The target is an ArnR1-like winged helix-turn-helix domain-containing protein from candidate division MSBL1.

Target sequence: MARSRCEIVSDILETVKNENDCKKTTIIRLANLDWDMASKYLNDLDKDGFLESFEDESKGNEVFELSKKGKLLLKSLKKIRKICTIL

Starting nanobody, numbered sequentially along the chain like the target: EVQLVESGGGLVQPGGSLRLSCVGSGRDVDNYAMGWYRQAPGQEPEFLARIRLSDKIAYADSVKGRFTISRDLAKSTVYLQMDYLKPEDTAVYYCNALKGYLKEEAWGQGTQVTVSS

Folding the sequences together gives this model.
Amino acid sequence: MARSRCEIVSDILETVKNENDCKKTTIIRLANLDWDMASKYLNDLDKDGFLESFEDESKGNEVFELSKKGKLLLKSLKKIRKICTIL
Amino acid sequence: EVQLVESGGGLVQPGGSLRLSCVGSGRDVDNYAMGWYRQAPGQEPEFLARIRLSDKIAYADSVKGRFTISRDLAKSTVYLQMDYLKPEDTAVYYCNALKGYLKEEAWGQGTQVTVSS
């Protein structure tokens, strides 16, 4: 079943919220993406300030975390999804 | 298109304090993680502090306990409070804006801090 763009964004943000030391490969796996899709969505989400990445201090791996805006967006998307499931 | 302007530098005696300000402009400035670096003549820039979009803060060991970064998003301004200043803190201090995944950076012009008797 094809997901909407908002469902994909919600799955990405949920993954980043729930996973410690969340890497791009973790996002690809748990949000069910390929590399090109992940790159495109992450570019947009970073551009608009919903998430950010940094190199973790131990191994230099790129890890992701939600911004405050990203947490608010995820909360809103989850409410919408819940409503659409009831209807 | 993000522009950063530092201010608050100057001459101060050892043990003194200064507060640096960095005012950002540009439509997108509030979507950057903000940080402070310093550079003494002939040396590479030294990282000092960063405040992330999650509000998580990191400090370099050399300034922990003496420097405090803070951010006022309403004013698009980042501050560096510097206490217990030492002569080795003498440098040009730079504000930095970063989007880590897109690898976009912006730098201010710098403000001179001189700690001397």

All structures and binding changes described here are computed from predicted interfaces, and none is measured.

The mutant containing p.Leu53His + p.Leu102Lys is predicted to bind far more loosely than the starting nanobody, which serves as the baseline. Leu53, in the binder's CDR2, rests against target Gly49, Glu52 and Ser67, and its backbone hydrogen-bonds to target Glu52 and Lys68. Leu102, in CDR3, lies along a target helix at Asn43, Asp46 and Lys47. The mutant cannot be placed reliably on the target, perhaps because polar side chains are poor replacements for these closely fitted leucines.

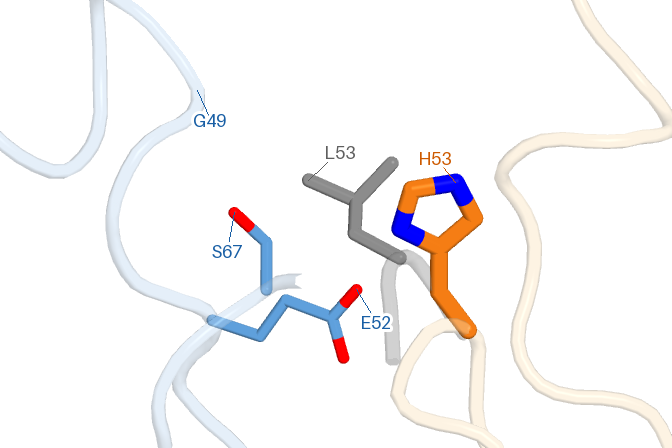
The p.Leu53His substitution beside target Gly49, Glu52 and Ser67, with the old side chain gray, the new one orange and target residues blue. Here and below, any dashes link polar atoms that lie close in one sampled model; the text goes by what most predictions agree on, which may be fewer bonds.

Predicted affinity after p.Leu53Val + p.Tyr101Gly falls steeply. In the baseline, CDR3 residue Tyr101 reaches between the target's helices and strands, contacting Leu42, Asn43, Asp46, Glu62 and Phe64 and hydrogen-bonding to Lys24 and Ser53. Glycine removes the whole ring, while valine shortens the side chain at binder position 53. No dependable binding arrangement emerges, and the vacated tyrosine site is a plausible cause, although both substitutions may contribute.

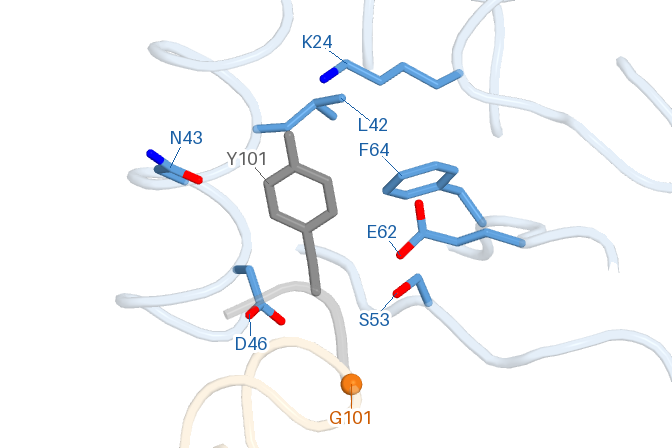
The p.Tyr101Gly substitution, overlaid on the baseline pose, among target Lys24, Leu42, Asn43, Asp46 and Phe64.

The outcome of p.Asp55Gly + p.Lys56Arg is no real change in predicted binding, and the baseline stands. These CDR2 positions initially form salt bridges, binder Asp55 with target Lys68 and binder Lys56 with target Glu65. Arginine preserves the pairing with Glu65, whereas glycine only grazes Lys68. Either the bridge to Lys68 is dispensable or the arginine compensates for its loss.

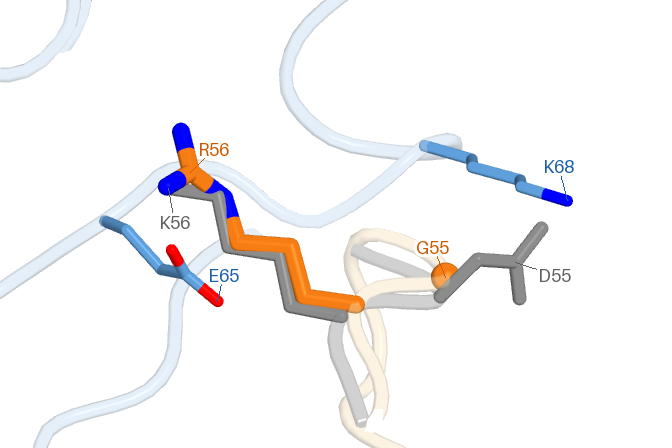
The p.Asp55Gly and p.Lys56Arg substitutions with target Glu65 and Lys68.

Together, p.Leu53Gln + p.Ser54His + p.Leu102Val greatly reduce predicted affinity. Binder Ser54 is a small CDR2 residue that hydrogen-bonds to target Glu65 and, through its backbone, to target Glu52. Histidine adds a ring there just as the neighboring leucine becomes polar and the CDR3 leucine shrinks. The mutant's position on the target is uncertain, so the loss cannot be traced to a particular contact.

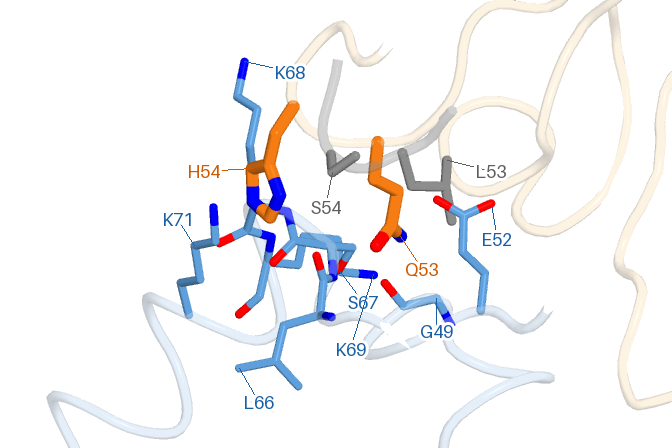
The p.Leu53Gln and p.Ser54His substitutions, overlaid on the baseline pose, near target Gly49, Glu52, Ser67 and Lys68.

The sequence containing p.Asp28Glu + p.Ala33Ser is predicted to bind more tightly and becomes the new baseline. Both positions lie in CDR1, at the margin of the interface. Binder Asp28 brushes target Lys47, and its glutamate replacement makes no lasting contact; residue 33 skims target Glu52 as either alanine or serine. Elsewhere, binder Lys99 gains contact with target Asp46, and binder Asn31 loses a hydrogen bond to the backbone of target Asp48. These small shifts do not readily explain the gain.

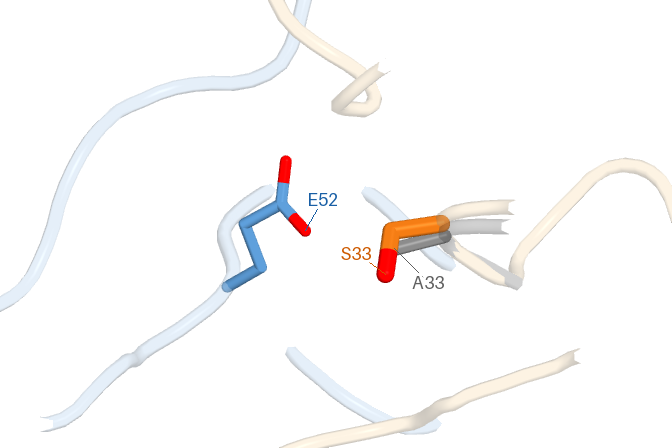
The p.Ala33Ser substitution beside target Glu52.

Modelled affinity after p.Ser54Gly + p.Tyr101Glu is sharply reduced, and the complex has no well-defined geometry. Glycine lacks the hydroxyl that binder Ser54 offers to target Glu65. Glutamate replaces the aromatic ring that covers target Leu42 and Phe64 and brings a negative charge toward target Asp46 and Glu62. Lost nonpolar contact and charge repulsion are both reasonable explanations.

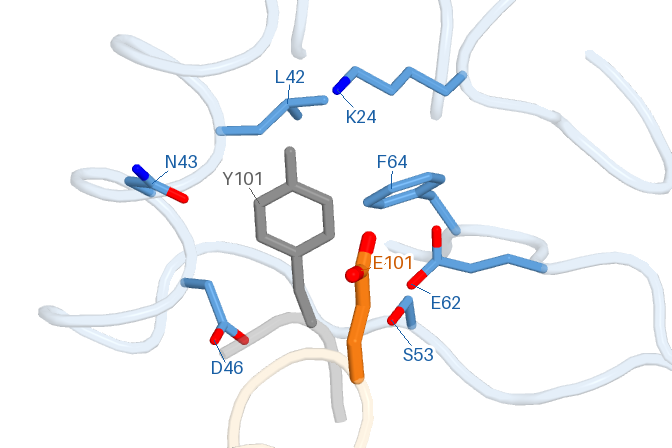
The p.Tyr101Glu substitution, overlaid on the baseline pose, among target Leu42, Asp46, Glu62 and Phe64.

The outcome of p.Ser33Phe + p.Leu53Tyr + p.Tyr101Lys is a large loss of predicted binding. Bulky rings replace the binder's peripheral serine and its CDR2 leucine, both near target Glu52. Lysine at binder position 101 could complement the nearby acidic residues, but a flexible chain cannot reproduce tyrosine's flat surface against target Leu42 and Phe64. Without a trustworthy model of the complex, crowding and lost contact cannot be told apart.

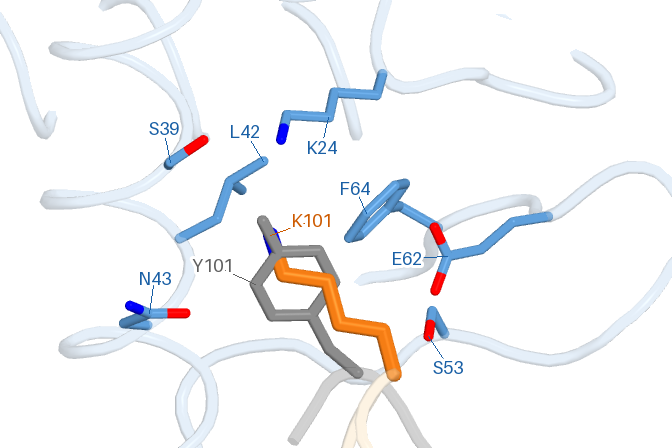
The p.Tyr101Lys substitution, overlaid on the baseline pose, near target Lys24, Leu42, Glu62 and Phe64.

The p.Ser54Lys + p.Leu102Trp substitutions severely reduce computed affinity and leave the binding orientation unresolved. Binder Ser54 hydrogen-bonds to target Glu65, and binder Leu102 fits against target Asn43, Asp46 and Lys47. Lysine has a suitable charge for the first site and tryptophan keeps the second hydrophobic, but both are much larger than the residues they replace. Size may therefore outweigh chemical compatibility at one or both positions.

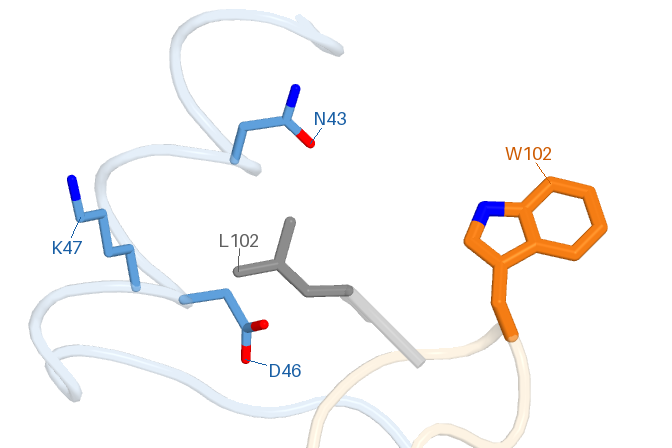
The p.Leu102Trp substitution, overlaid on the baseline pose, beside target Asn43, Asp46 and Lys47.

The mutant containing p.Asp55Ile + p.Lys56Ala is expected to bind much more loosely, and no convincing complex is found. Neither new side chain can maintain the salt bridges to target Lys68 and Glu65. Since p.Asp55Gly is tolerated alongside arginine at binder position 56, the comparison suggests that the positive charge facing Glu65 is the more valuable one. A poor fit of the branched isoleucine remains another possibility.

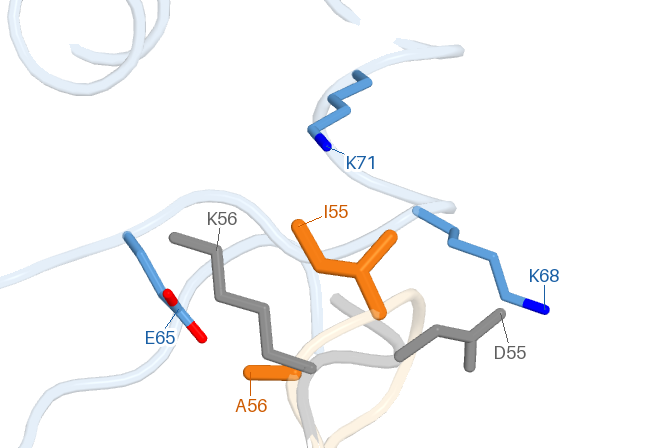
The p.Asp55Ile and p.Lys56Ala substitutions, overlaid on the baseline pose, near target Glu65, Lys68 and Lys71.

Predicted affinity after p.Asn31Asp + p.Gly100His + p.Tyr101Lys is much lower. In CDR1, Asp31 forms a salt bridge with target Lys69 in place of a hydrogen bond, but loses the asparagine's contacts with target Asp48 and Gly49. In CDR3, His100 reaches target Ser53 and Phe54, where glycine offers almost nothing. Binder Lys101 pairs with target Glu62 but lacks tyrosine's hydrogen bonds to target Lys24 and Ser53, and binder Lys99 and Leu102 lose their hold on target Asp46. The new ion pairs apparently cannot make up for the disturbed fit.

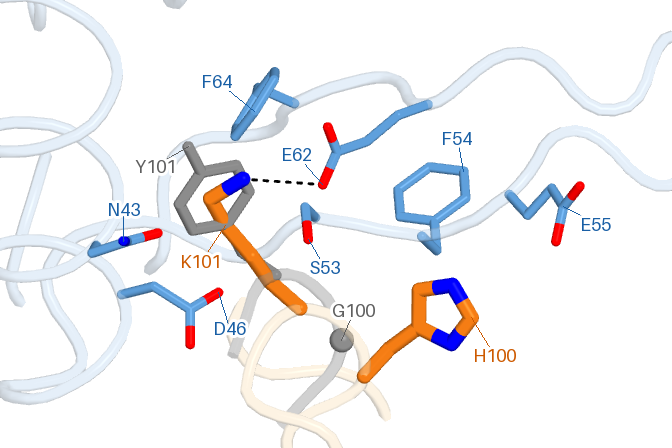
The p.Gly100His and p.Tyr101Lys substitutions near target Asp46, Ser53, Phe54, Glu62 and Phe64.

The outcome of p.Leu53Tyr + p.Lys99His is a major loss of modelled binding, with no reliable placement of the nanobody. In the baseline, CDR3 residue Lys99 lies against target Asp46 and Lys47 and hydrogen-bonds to the latter's backbone. Histidine is shorter and mostly uncharged. Tyrosine at binder position 53 may also be too large for the space beside target Gly49, where it could disrupt the backbone hydrogen bonds of CDR2.

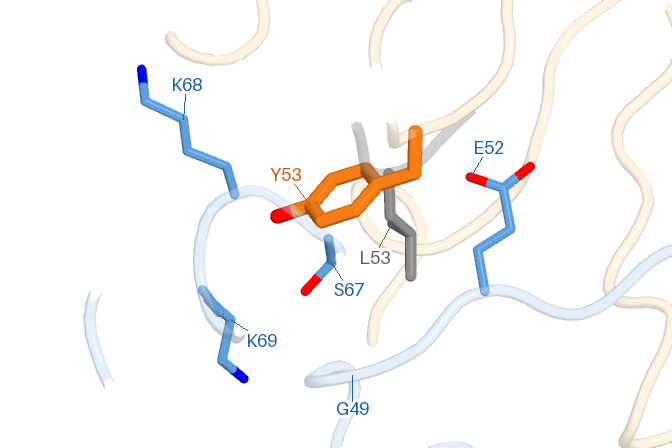
The p.Leu53Tyr substitution near target Gly49, Glu52, Ser67 and Lys68.

The combination p.Asp30Asn + p.Arg52Tyr + p.Tyr101Phe reduces predicted affinity. Binder residue 30 has no persistent target contact in either form. In CDR2, Tyr52 leans on target Glu52, whereas the baseline arginine contacts target Phe54. Binder Phe101 retains the ring contacts and the backbone hydrogen bond to target Ser53 but cannot hydrogen-bond to target Lys24. The decline is milder than in mutants that lose this ring, which suggests that the ring supports the complex and the hydroxyl adds to it.

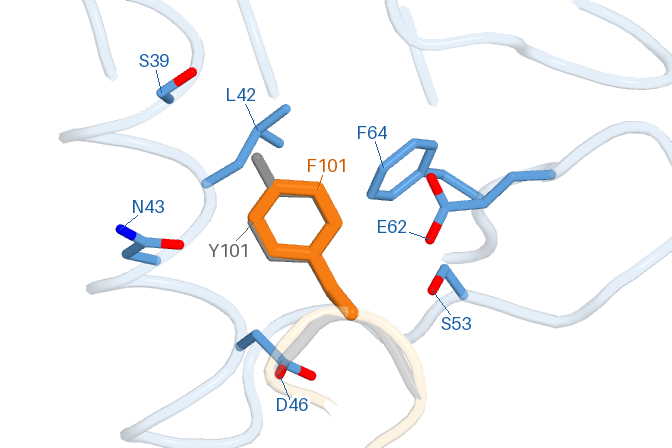
The p.Tyr101Phe substitution among target Leu42, Asn43, Asp46, Ser53 and Phe64.

The sequence containing p.Asp55Glu + p.Leu102Ala is predicted to bind more loosely. Binder Glu55 preserves both the close contact and the salt bridge with target Lys68. Binder Ala102 keeps a backbone hydrogen bond to target Asp46 but gives up leucine's contacts with Asn43, Asp46 and Lys47. The exposed patch of target helix is the likelier source of the loss, since even polar residues present carbon surfaces that a leucine can cover.

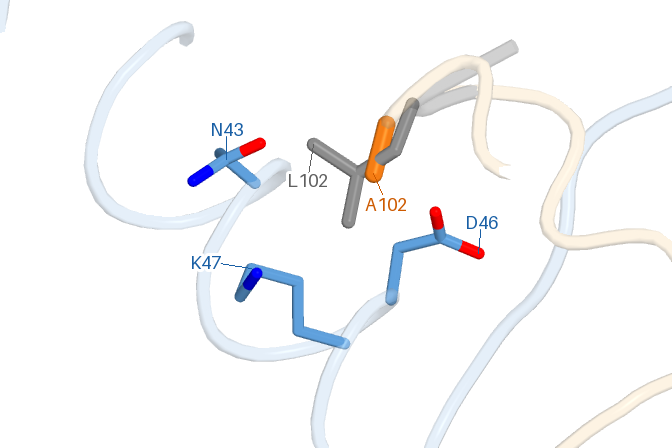
The p.Leu102Ala substitution beside target Asn43, Asp46 and Lys47.

Computed affinity after p.Arg52Tyr + p.Gly100Lys + p.Glu104Leu improves, and all three substitutions enter the baseline. Binder Tyr52 now spans target Glu52 and Phe54, where arginine meets only Phe54. Binder Lys100 supplies a side chain against target Ser53, while position 104 stays out of steady contact. Binder Ser54 engages target Glu52 and Glu65 more closely, and binder Lys99 gains a salt bridge with target Asp46, although backbone-mediated bonds from Lys99 to target Lys47 and from binder Leu102 to Asp46 lapse. Better coverage of the target strand may explain the gain, but no substitution can be credited alone.

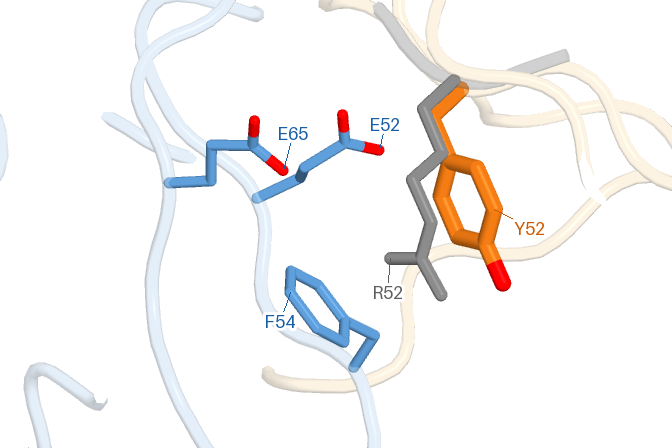
The p.Arg52Tyr substitution with target Glu52, Phe54 and Glu65.

The outcome of p.Asn31Gln + p.Leu102Val is a large drop in predicted binding. Binder Gln31 still contacts target Asp48 and Gly49 but misses asparagine's hydrogen bond to target Lys69. Binder Val102 touches the same helix residues as leucine and regains a backbone hydrogen bond to target Asp46. Meanwhile, binder Lys99 exchanges its salt bridge and hydrogen bond with Asp46 for a bond to the backbone of target Lys47. Even conservative changes in length seem able to upset this polar network.

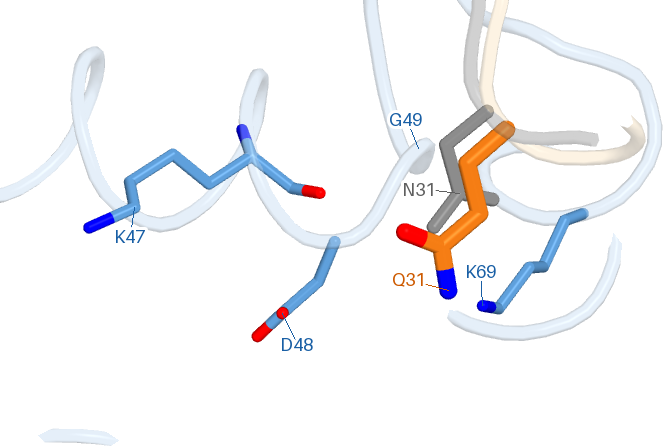
The p.Asn31Gln substitution near target Lys47, Asp48, Gly49 and Lys69.

The p.Ser54Gly + p.Asp55Leu substitutions lower modelled affinity. Binder Gly54 keeps the backbone hydrogen bond to target Glu52 but loses serine's contact with target Glu65, which binder Lys56 now lies against. Binder Leu55 forms no salt bridge and scarcely reaches target Lys68. Because that bridge is expendable in the earlier p.Asp55Gly mutant, the cost may come from losing the serine or from placing a hydrophobic group among charged residues.

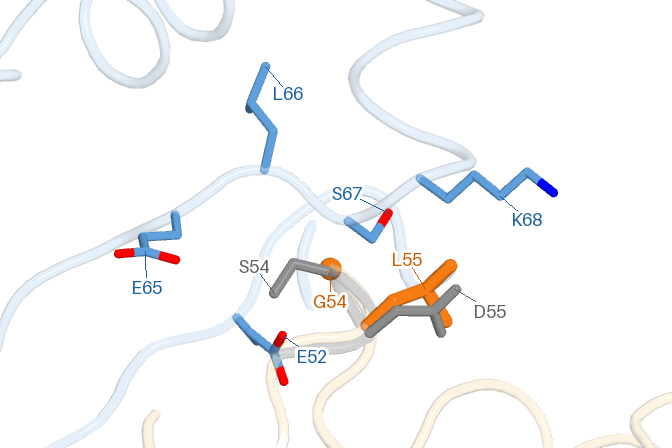
The p.Ser54Gly and p.Asp55Leu substitutions near target Glu52, Glu65 and Lys68.

The mutant containing p.Lys56Arg + p.Lys100Leu is predicted to bind more tightly and replaces the baseline. Binder Arg56 keeps the salt bridge to target Glu65 and adds contact with target Phe54. Binder Leu100 extends across target Ser53, Phe54 and Glu55, where lysine meets only Ser53. Binder Tyr101 also gains a backbone hydrogen bond to target Glu62, while binder Ser54 loses some contact with target Glu52 and Glu65. Both new side chains converge on the aromatic Phe54, and burying more of it plausibly accounts for the improvement.

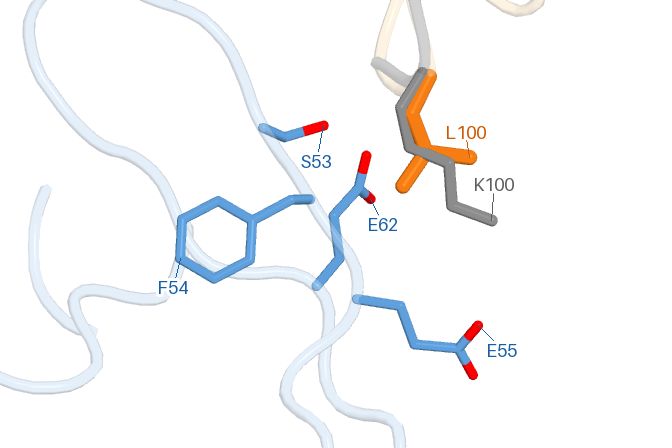
The p.Lys100Leu substitution beside target Ser53, Phe54, Glu55 and Glu62.

Predicted affinity after p.Asn31Phe + p.Ser54His + p.Leu100Ile is greatly reduced. Binder Phe31 remains against target Asp48 and Gly49 but cannot hydrogen-bond to target Lys69. Binder His54 contacts target Glu52, Phe54 and Glu65, and its hydrogen bond goes to Glu52 rather than Glu65. Binder Ile100 no longer reaches target Glu55, and binder Leu53 loses contact with target Gly49. The added bulk may shift CDR2 out of its preferred position, despite the contacts that histidine makes.

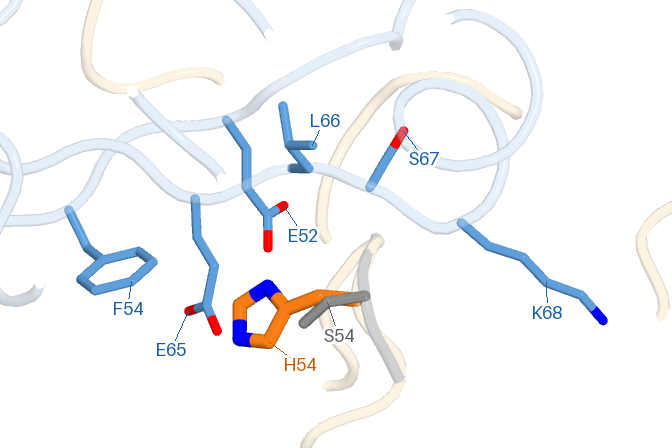
The p.Ser54His substitution among target Glu52, Phe54, Glu65 and Ser67.

The outcome of p.Leu100Asn + p.Leu102Val is a loss of predicted binding. Binder Asn100 hydrogen-bonds to target Ser53 but gives up leucine's contacts with target Phe54 and Glu55, and binder Tyr101 loses its backbone bond to target Glu62. As before, Val102 gains a backbone hydrogen bond to target Asp46 while binder Lys99 loses its salt bridge to that residue. The recurrence suggests that leucine at position 102 helps keep Lys99 in place.

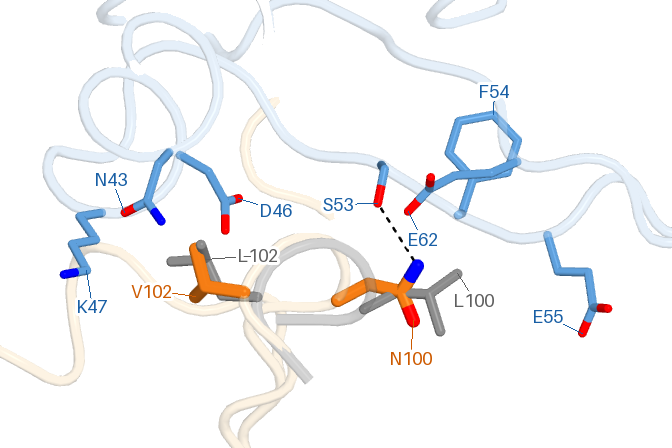
The p.Leu100Asn and p.Leu102Val substitutions near target Asn43, Asp46, Lys47, Ser53 and Phe54.

The best design overall carries p.Asp28Glu + p.Ala33Ser + p.Arg52Tyr + p.Lys56Arg + p.Gly100Leu + p.Glu104Leu. It is predicted to bind far better than the starting nanobody, and its interface is modelled with confidence.

Final sequence: EVQLVESGGGLVQPGGSLRLSCVGSGREVDNYSMGWYRQAPGQEPEFLARIYLSDRIAYADSVKGRFTISRDLAKSTVYLQMDYLKPEDTAVYYCNALKLYLKLEAWGQGTQVTVSS

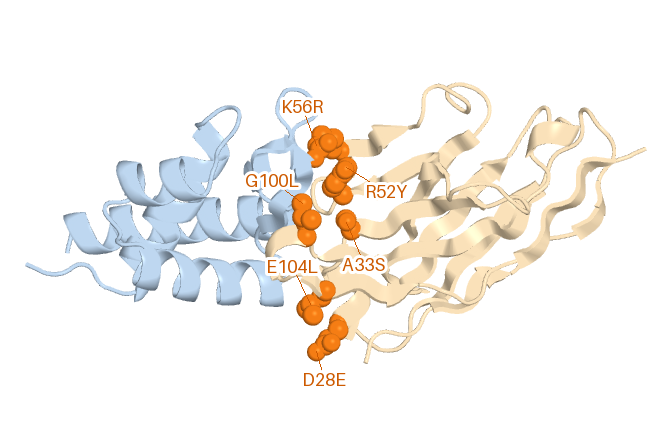
The whole final complex, with the target pale blue, the binder pale orange and side chains that differ from the start shown as orange spheres.

Against this target, the predictions favor an interface carried by CDR2 and CDR3. In CDR3, they favor tyrosine at position 101, with its ring against target Leu42 and Phe64 and its hydroxyl toward target Lys24. Leucines flank it, Leu100 covering the target strand around Phe54 and Leu102 covering the helix at Asn43, Asp46 and Lys47, while binder Lys99 pairs with target Asp46.

In CDR2, the preferred residues are leucine at position 53 beside target Gly49, a small serine at 54, and a positive side chain at 56, where arginine reaches both target Glu65 and Phe54. Binder Tyr52 lies against target Glu52, and binder Asp55 complements target Lys68, though that pairing appears less essential. In CDR1, asparagine at position 31 has a suitable length and polarity for target Lys69.

The predictions disfavor removing the ring at binder position 101, resizing the leucines at 53 and 102, enlarging Ser54, replacing Asn31 and stripping both charges from positions 55 and 56. Every mutant combines substitutions, so these individual preferences remain inferences. Taken together, they favor preserving the close fit of the existing anchors and extending contact over the target strand around Phe54.